Scientist: The target is Carrier domain-containing protein: MSKETFLANFLSVTDFQNPVEVTMDTLLKDLPEWDSLAALGVIIMFDTEYGQTITGDDLSKAKSVGDLYQMLRH

The starting nanobody, numbered sequentially like the target, is: EVQLVESGGGLVQAGGSLGLSCSASGLTVSKQNMGWYRQAPGKQREFVARIYSVGFLVYADTVKGRFTISRDNAKNTVYLQMNSLKPEDTAVYYCSSGSPALGKYWGQGTLVTVSS

Folding the sequences together gives this model.
Amino acid sequence: MSKETFLANFLSVTDFQNPVEVTMDTLLKDLPEWDSLAALGVIIMFDTEYGQTITGDDLSKAKSVGDLYQMLRH
Amino acid sequence: EVQLVESGGGLVQAGGSLGLSCSASGLTVSKQNMGWYRQAPGKQREFVARIYSVGFLVYADTVKGRFTISRDNAKNTVYLQMNSLKPEDTAVYYCSSGSPALGKYWGQGTLVTVSS
Repeated sequence: MSKETFLANFLSVTDFQNPVEVTMDTLLKDLPEWDSLAALGVIIMFDTEYGQTITGDDLSKAKSVGDLYQMLRH
Repeated sequence: EVQLVESGGGLVQAGGSLGLSCSASGLTVSKQNMGWYRQAPGKQREFVARIYSVGFLVYADTVKGRFTISRDNAKNTVYLQMNSLKPEDTAVYYCSSGSPALGKYWGQGTLVTVSS
């Protein structure tokens, strides 16, 4: 799985109003617009882009964007 | 060039209904995540509704059950049907798009005024 593609998909589905640079080390809590709507976007991304169902509980365990990336199945 | 053009704004009495349209050019609405945001005077722009490219719908809690987002792929247009309007819904409403390839785009907005 491409890290670059994952980061692009992440920014697309979270739909932040303001531009933000995101890396695998970026903490979710440090994103100014991270909220429950952004989290729902991520759940949708896993299903639609990666064919993987995750729960809100699964998502709550992630601290960084890289933690989300590591949740992907091979 | 990407353009998003909102229309349908106006003055409406509380409890009334109003339909907004967003005509898109330079992008295909079915291939993008499309959304509506609003900004009241003196406030920050806030999320209203989103339709994901795959058809999934998301709404802000303040509008659930009253507003409906939809799209017509043949007309390349996104809609926001607003029912049971309240004075606090008064705002400039913006259509938006987001895509990894195209970036984030905004329309110029359409004013909705809800009088009591």

Colleague: Every structure and outcome here is predicted rather than measured.

Scientist: What does F56H+Y59L+S99G do to the binder?

Colleague: In CDR2, F56 rests against target I44, while Y59 and CDR3's S99 have no lasting contacts. The design is inferior by the score, so the start remains the incumbent. No reliable binding arrangement emerges. Polar histidine may suit I44 poorly, but the three effects can't be separated.

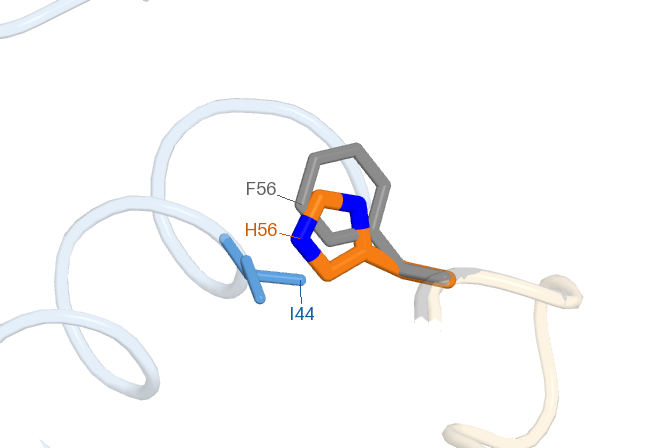
F56H overlaid on the earlier pose near target I44, with the old side chain gray, the new one orange and target residues blue. Throughout, dashed lines are the polar contacts of just the one model drawn; some don't hold up in repeat predictions, and the text doesn't count them.

Scientist: And N33L, in CDR1?

Colleague: N33 hydrogen-bonds to target S12 and its backbone. Leucine is superior by the score, giving a new incumbent. It trades those bonds for contact with target D15. Perhaps filling this space is worth more than bonds that water could also supply.

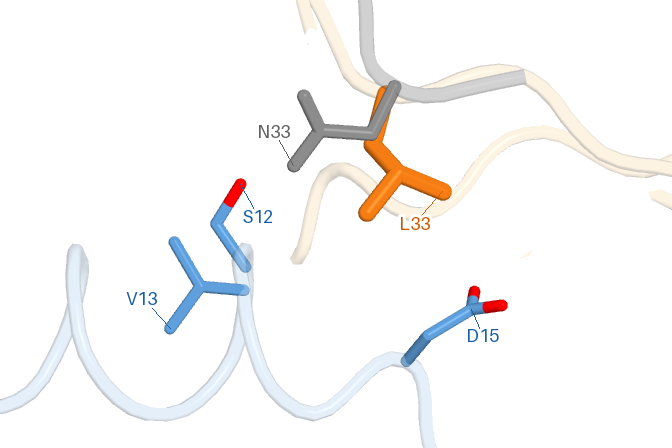
N33L with target S12, V13 and D15.

Scientist: What about G98S?

Colleague: This CDR3 glycine only grazes target S12 and D15. By the score the design is far superior, and it becomes the incumbent. S98 hydrogen-bonds to the S12 backbone, and binder P100 gains contact with target N9. Serine probably anchors the loop while reducing its flexibility.

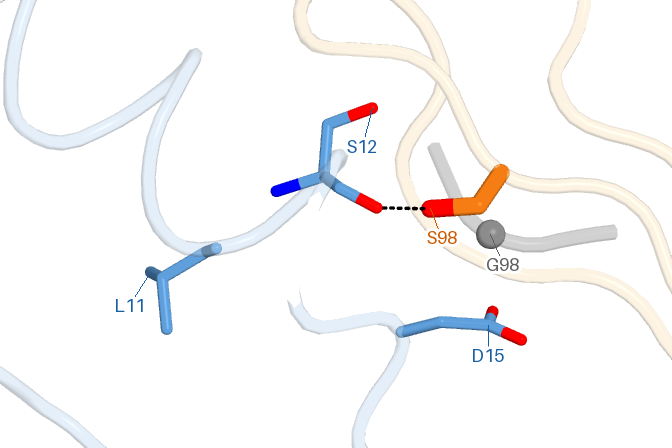
G98S with target L11, S12 and D15.

Scientist: How does R50K+Y52L+F56H fare?

Colleague: All lie in CDR2. R50 forms a salt bridge with target D15. Y52 hydrogen-bonds to the target's V13 backbone and touches V13, G41 and I44, and F56 also meets I44. The result is far inferior by the score and cannot be placed confidently. Leucine lacks tyrosine's hydroxyl and lysine offers fewer hydrogen bonds than arginine, though any of the three could be responsible.

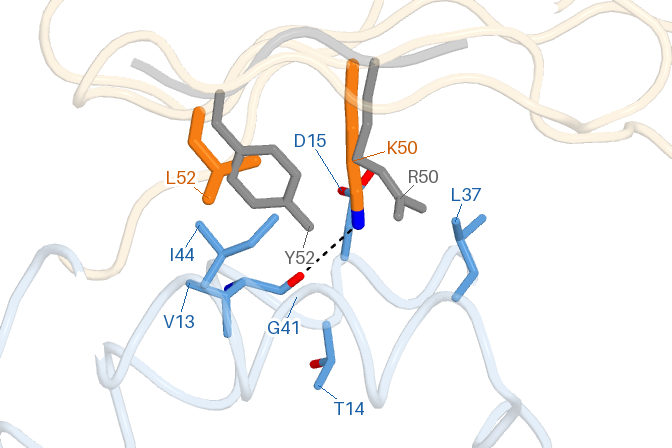
R50K+Y52L with target V13, T14, D15, L37, G41 and I44.

Scientist: What happens with V54S?

Colleague: V54, in CDR2, leans on target T48. The score is essentially level, and the incumbent stays. Serine only brushes T48, suggesting that valine's contact contributes little.

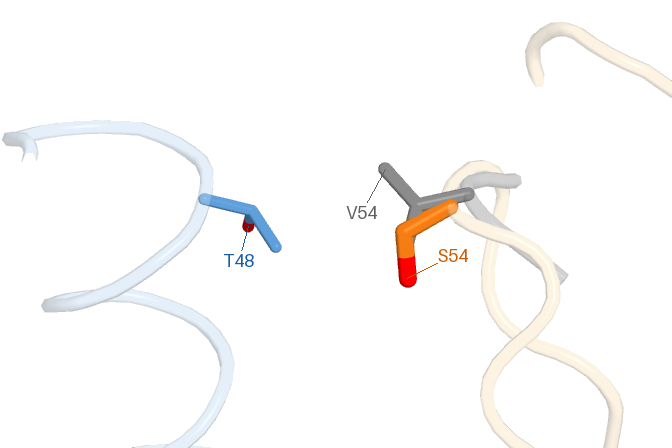
V54S beside target T48.

Scientist: And P100A, in CDR3?

Colleague: P100 lies against A8, N9 and S12 on a target helix. The design roughly ties with the incumbent, so proline stays. Alanine still reaches A8 and N9, which seems sufficient.

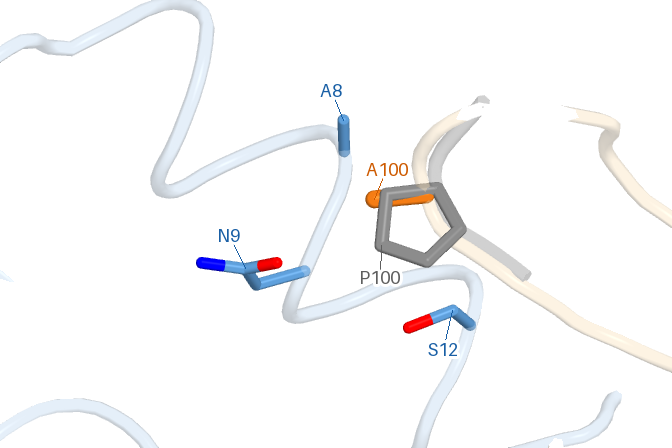
P100A with target A8, N9 and S12.

Scientist: What comes of S53K+V54S+F56I?

Colleague: In CDR2, S53 has no regular partner, V54 touches target T48 and F56 touches target I44. Superior by the score, this becomes the incumbent. K53 forms a salt bridge with target E49, S54 skims T48, and I56 keeps a hydrophobic contact with I44. Binder Y37 gains packing against target D15, while Y52 loses target G41. The new charge pair is a plausible cause, but isoleucine could contribute too.

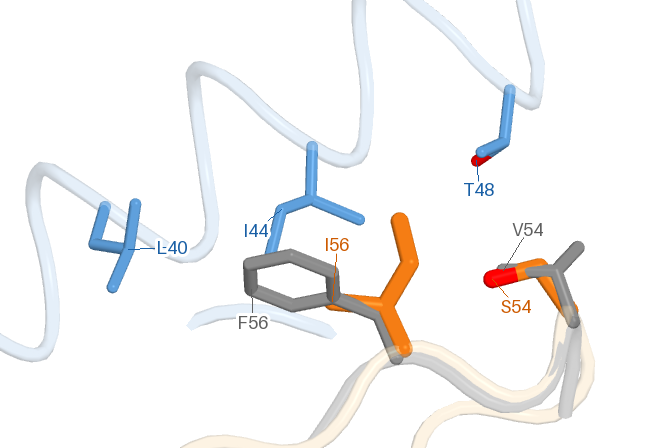
V54S+F56I with target L40, I44 and T48.

Scientist: What about R50M alone?

Colleague: R50 lies against target D15 and pairs with its charge. Methionine is far inferior by the score, with no dependable pose. It is long but neutral, so the positive charge probably matters.

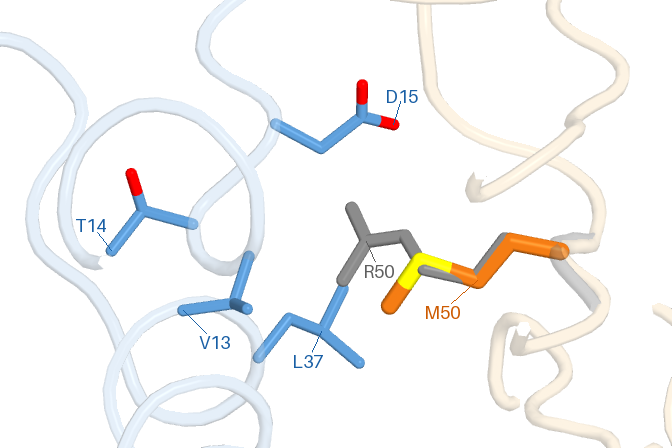
R50M overlaid on the earlier pose, with target V13, T14, D15 and L37.

Scientist: And S54Q+S98R+K104T?

Colleague: S54 skims target T48, and S98 bonds to the target's S12 backbone. K104, in CDR3, forms a salt bridge with target D15 and touches F16 and Q17. The score rates this design far inferior. Q54 settles against T48, and R98 touches S12, bridges to D15 and bonds to the F16 backbone, but T104 holds nothing consistently. Apparently the new contacts don't replace what S98 and K104 supply.

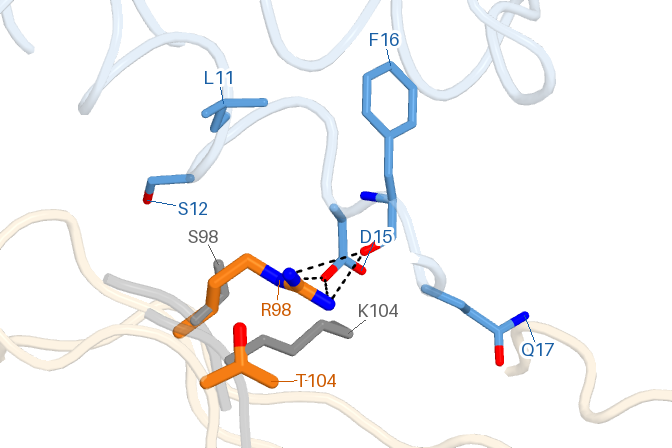
S98R+K104T with target L11, S12, D15, F16 and Q17.

Scientist: How does S99Q compare?

Colleague: S99 has only a glancing contact with target S12. Glutamine proves inferior by the score. It touches S12 just as lightly, while binder S98 gains a backbone hydrogen bond to S12 and P100 loses target N9. The loop may shift, but these contacts don't clearly explain the result.

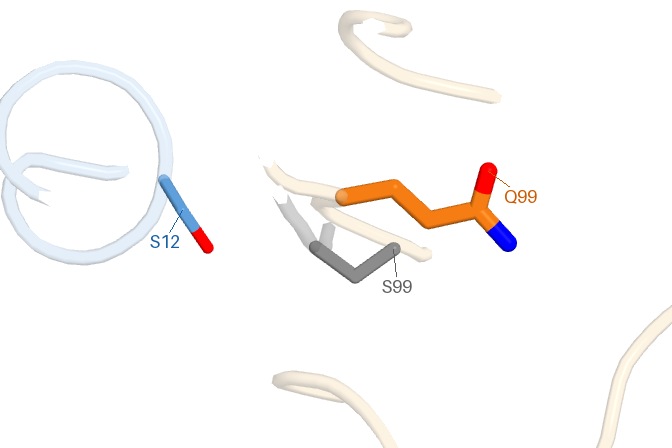
S99Q beside target S12.

Scientist: What does Y52S+I56F+P100A do?

Colleague: Y52 bonds to the target's V13 backbone and touches V13 and I44. I56 also meets I44, and P100 covers target A8, N9 and S12. This one is far inferior by the score, and its placement is uncertain. Earlier designs tolerate F56 and A100, so suspicion falls on S52, probably too short to do tyrosine's job.

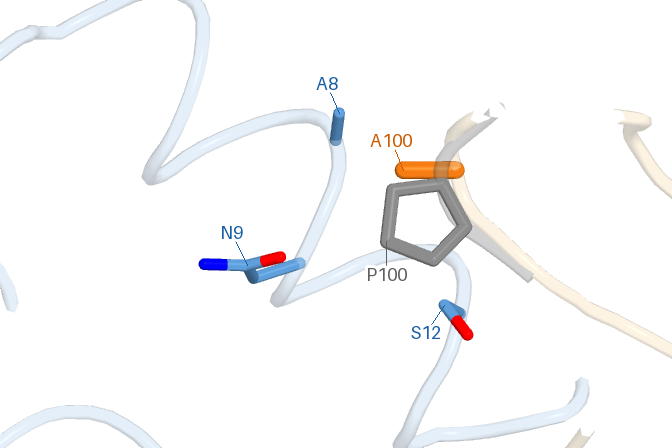
P100A overlaid on the earlier pose, with target A8, N9 and S12.

Scientist: And Y59K?

Colleague: Y59 makes no persistent contact with the target. The score is about unchanged, and the incumbent stands. Lysine finds no partner either, which likely explains the tolerance. Binder Y52 regains target G41, while Y37 loses its packing against target D15.

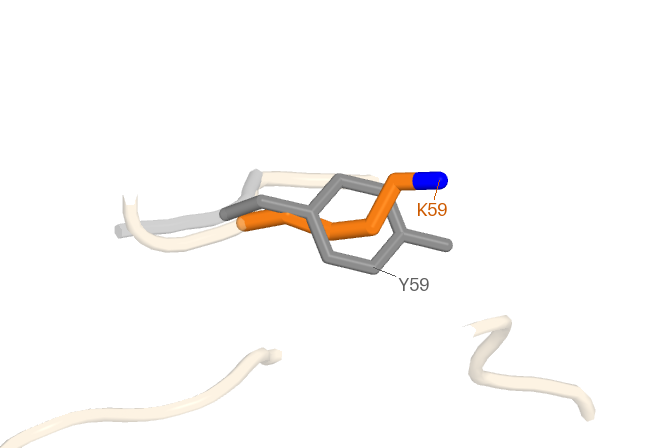
Y59K, with no target residue near enough to draw.

Scientist: What about Y52I+S96V+K104G?

Colleague: Y52 holds target V13 and I44, S96 in CDR3 grazes target D15, and K104 engages target D15, F16 and Q17. The design comes out far inferior by the score, without a trustworthy pose. Losing both tyrosine's hydrogen bond and lysine's salt bridge is a likely cause, although no mutation is isolated.

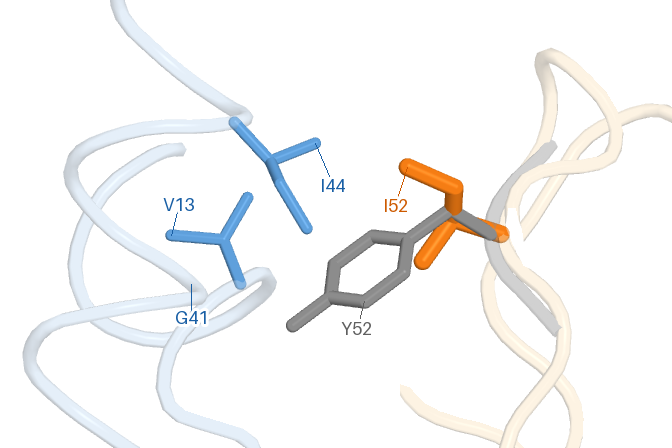
Y52I overlaid on the earlier pose, with target V13, G41 and I44.

Scientist: How does I56D+S98Y+P100T fare?

Colleague: I56 touches target I44, S98 bonds to the target's S12 backbone, and P100 spans target A8, N9 and S12. By the score, it is far inferior. D56 still meets I44, Y98 touches target L11 and S12 without the bond, and T100 keeps only A8. Binder R50 gains a bond to the target's L37 backbone, but K53 loses its salt bridge, and Y37 and K104 lose some packing. A charge against hydrophobic I44 and bulk at binder position 98 may both hurt.

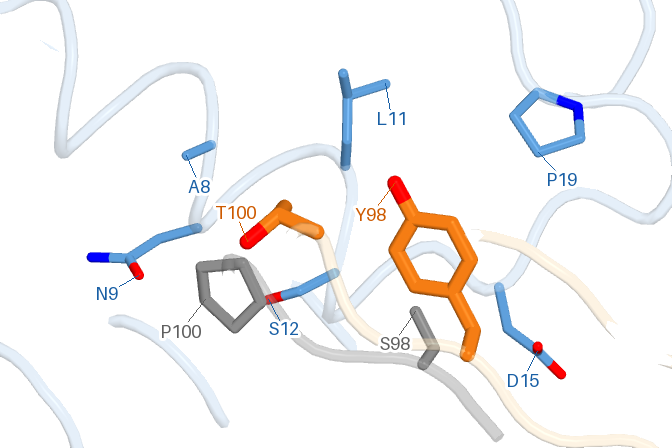
S98Y+P100T with target A8, N9, L11, S12, D15 and P19.

Scientist: And L33M+S96R+P100M?

Colleague: L33 sits against target V13 and D15, S96 brushes D15, and P100 rests on target A8, N9 and S12. The combination is inferior by the score. M33 keeps only D15, R96 bridges to D15 and bonds to the target's F16 backbone, and M100 meets target T5 and A8. Binder R50 and K104 gain contacts with target L37 and L11 respectively, but they and Y37 lose packing around target D15 and F16. A third positive side chain may crowd that loop.

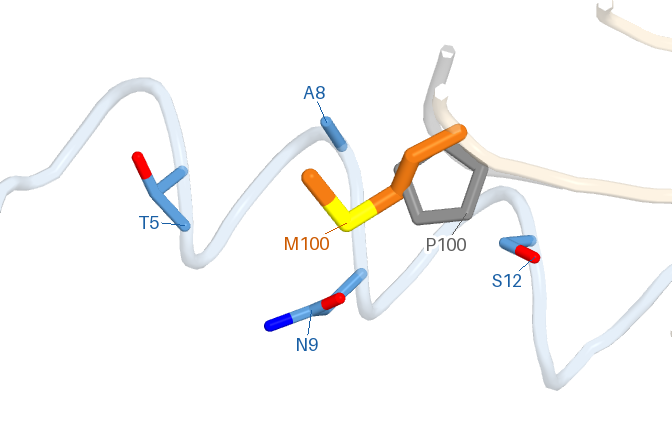
P100M with target T5, A8, N9 and S12.

Scientist: What does K104Y do alone?

Colleague: K104 pairs with target D15 and lies along F16 and Q17. Tyrosine is far inferior by the score, and no convincing complex is predicted. A bulky neutral ring presumably cannot replace a flexible chain that delivers a charge to D15.

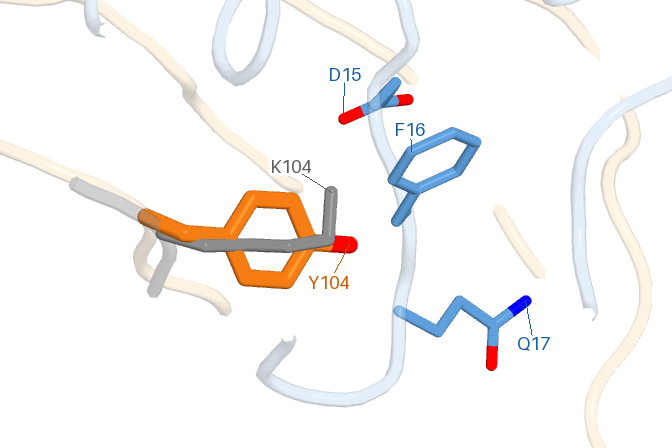
K104Y with target D15, F16 and Q17.

Scientist: What about L33N+K53S+I56Y?

Colleague: L33 touches target V13 and D15, K53 pairs with target E49, and I56 meets target I44. The design is comparable by the score, so the incumbent holds. N33 recovers its hydrogen bonds to target S12, and S53 loses the bridge. Y56 touches target I44 and T48 and hydrogen-bonds to D47, while binder Y37 and K104 shed some packing. Tyrosine's added contacts may offset the two reversions.

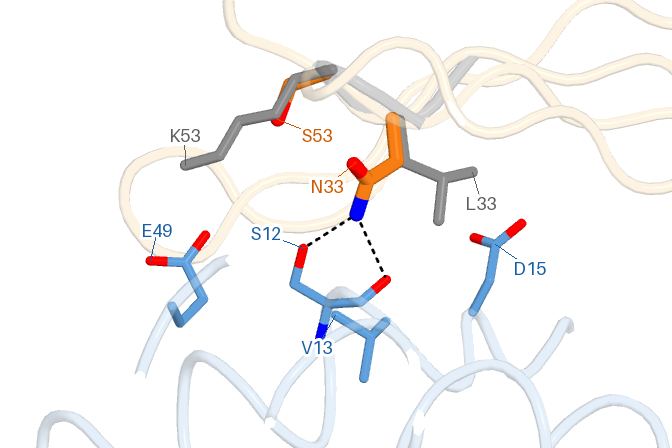
L33N+K53S with target S12, V13, D15 and E49.

Scientist: Which design is best overall?

Colleague: The incumbent, N33L+S53K+V54S+F56I+G98S, is far superior to the start by the score, and its predicted interface is confident. Its sequence is: EVQLVESGGGLVQAGGSLGLSCSASGLTVSKQLMGWYRQAPGKQREFVARIYKSGILVYADTVKGRFTISRDNAKNTVYLQMNSLKPEDTAVYYCSSSSPALGKYWGQGTLVTVSS

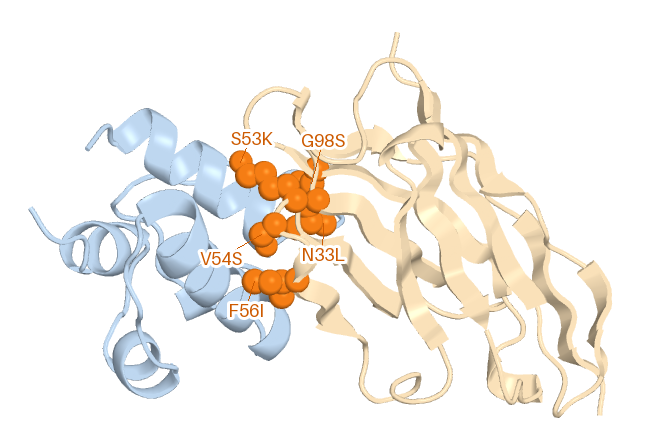
The final complex, with the target pale blue, the binder pale orange and side chains that differ from the start as orange spheres.

Scientist: What does this target want from a binder?

Colleague: The predictions favor flanking target D15 with two positive side chains, binder R50 and K104. Framework residues Y37, R45 and W106 hold the same target loop around Q17. Along the target's helices, they favor binder Y52 bonding to the V13 backbone, with F47, V58 and I56 covering hydrophobic target L37, L40 and I44.

They also favor a small hydrogen-bond donor, serine, at binder position 98, with serine at 99 and proline or alanine at 100. Leucine at 33 helps and lysine at 53 may, though a design with Y56 does about as well without either. Binder positions 54 and 59 tolerate serine and lysine respectively.

The predictions argue against removing the charge at 50 or 104. Less directly, since the evidence comes from combined mutations, they also disfavor replacing Y52, enlarging S98, putting an acid against target I44 or crowding more positive charge around target D15.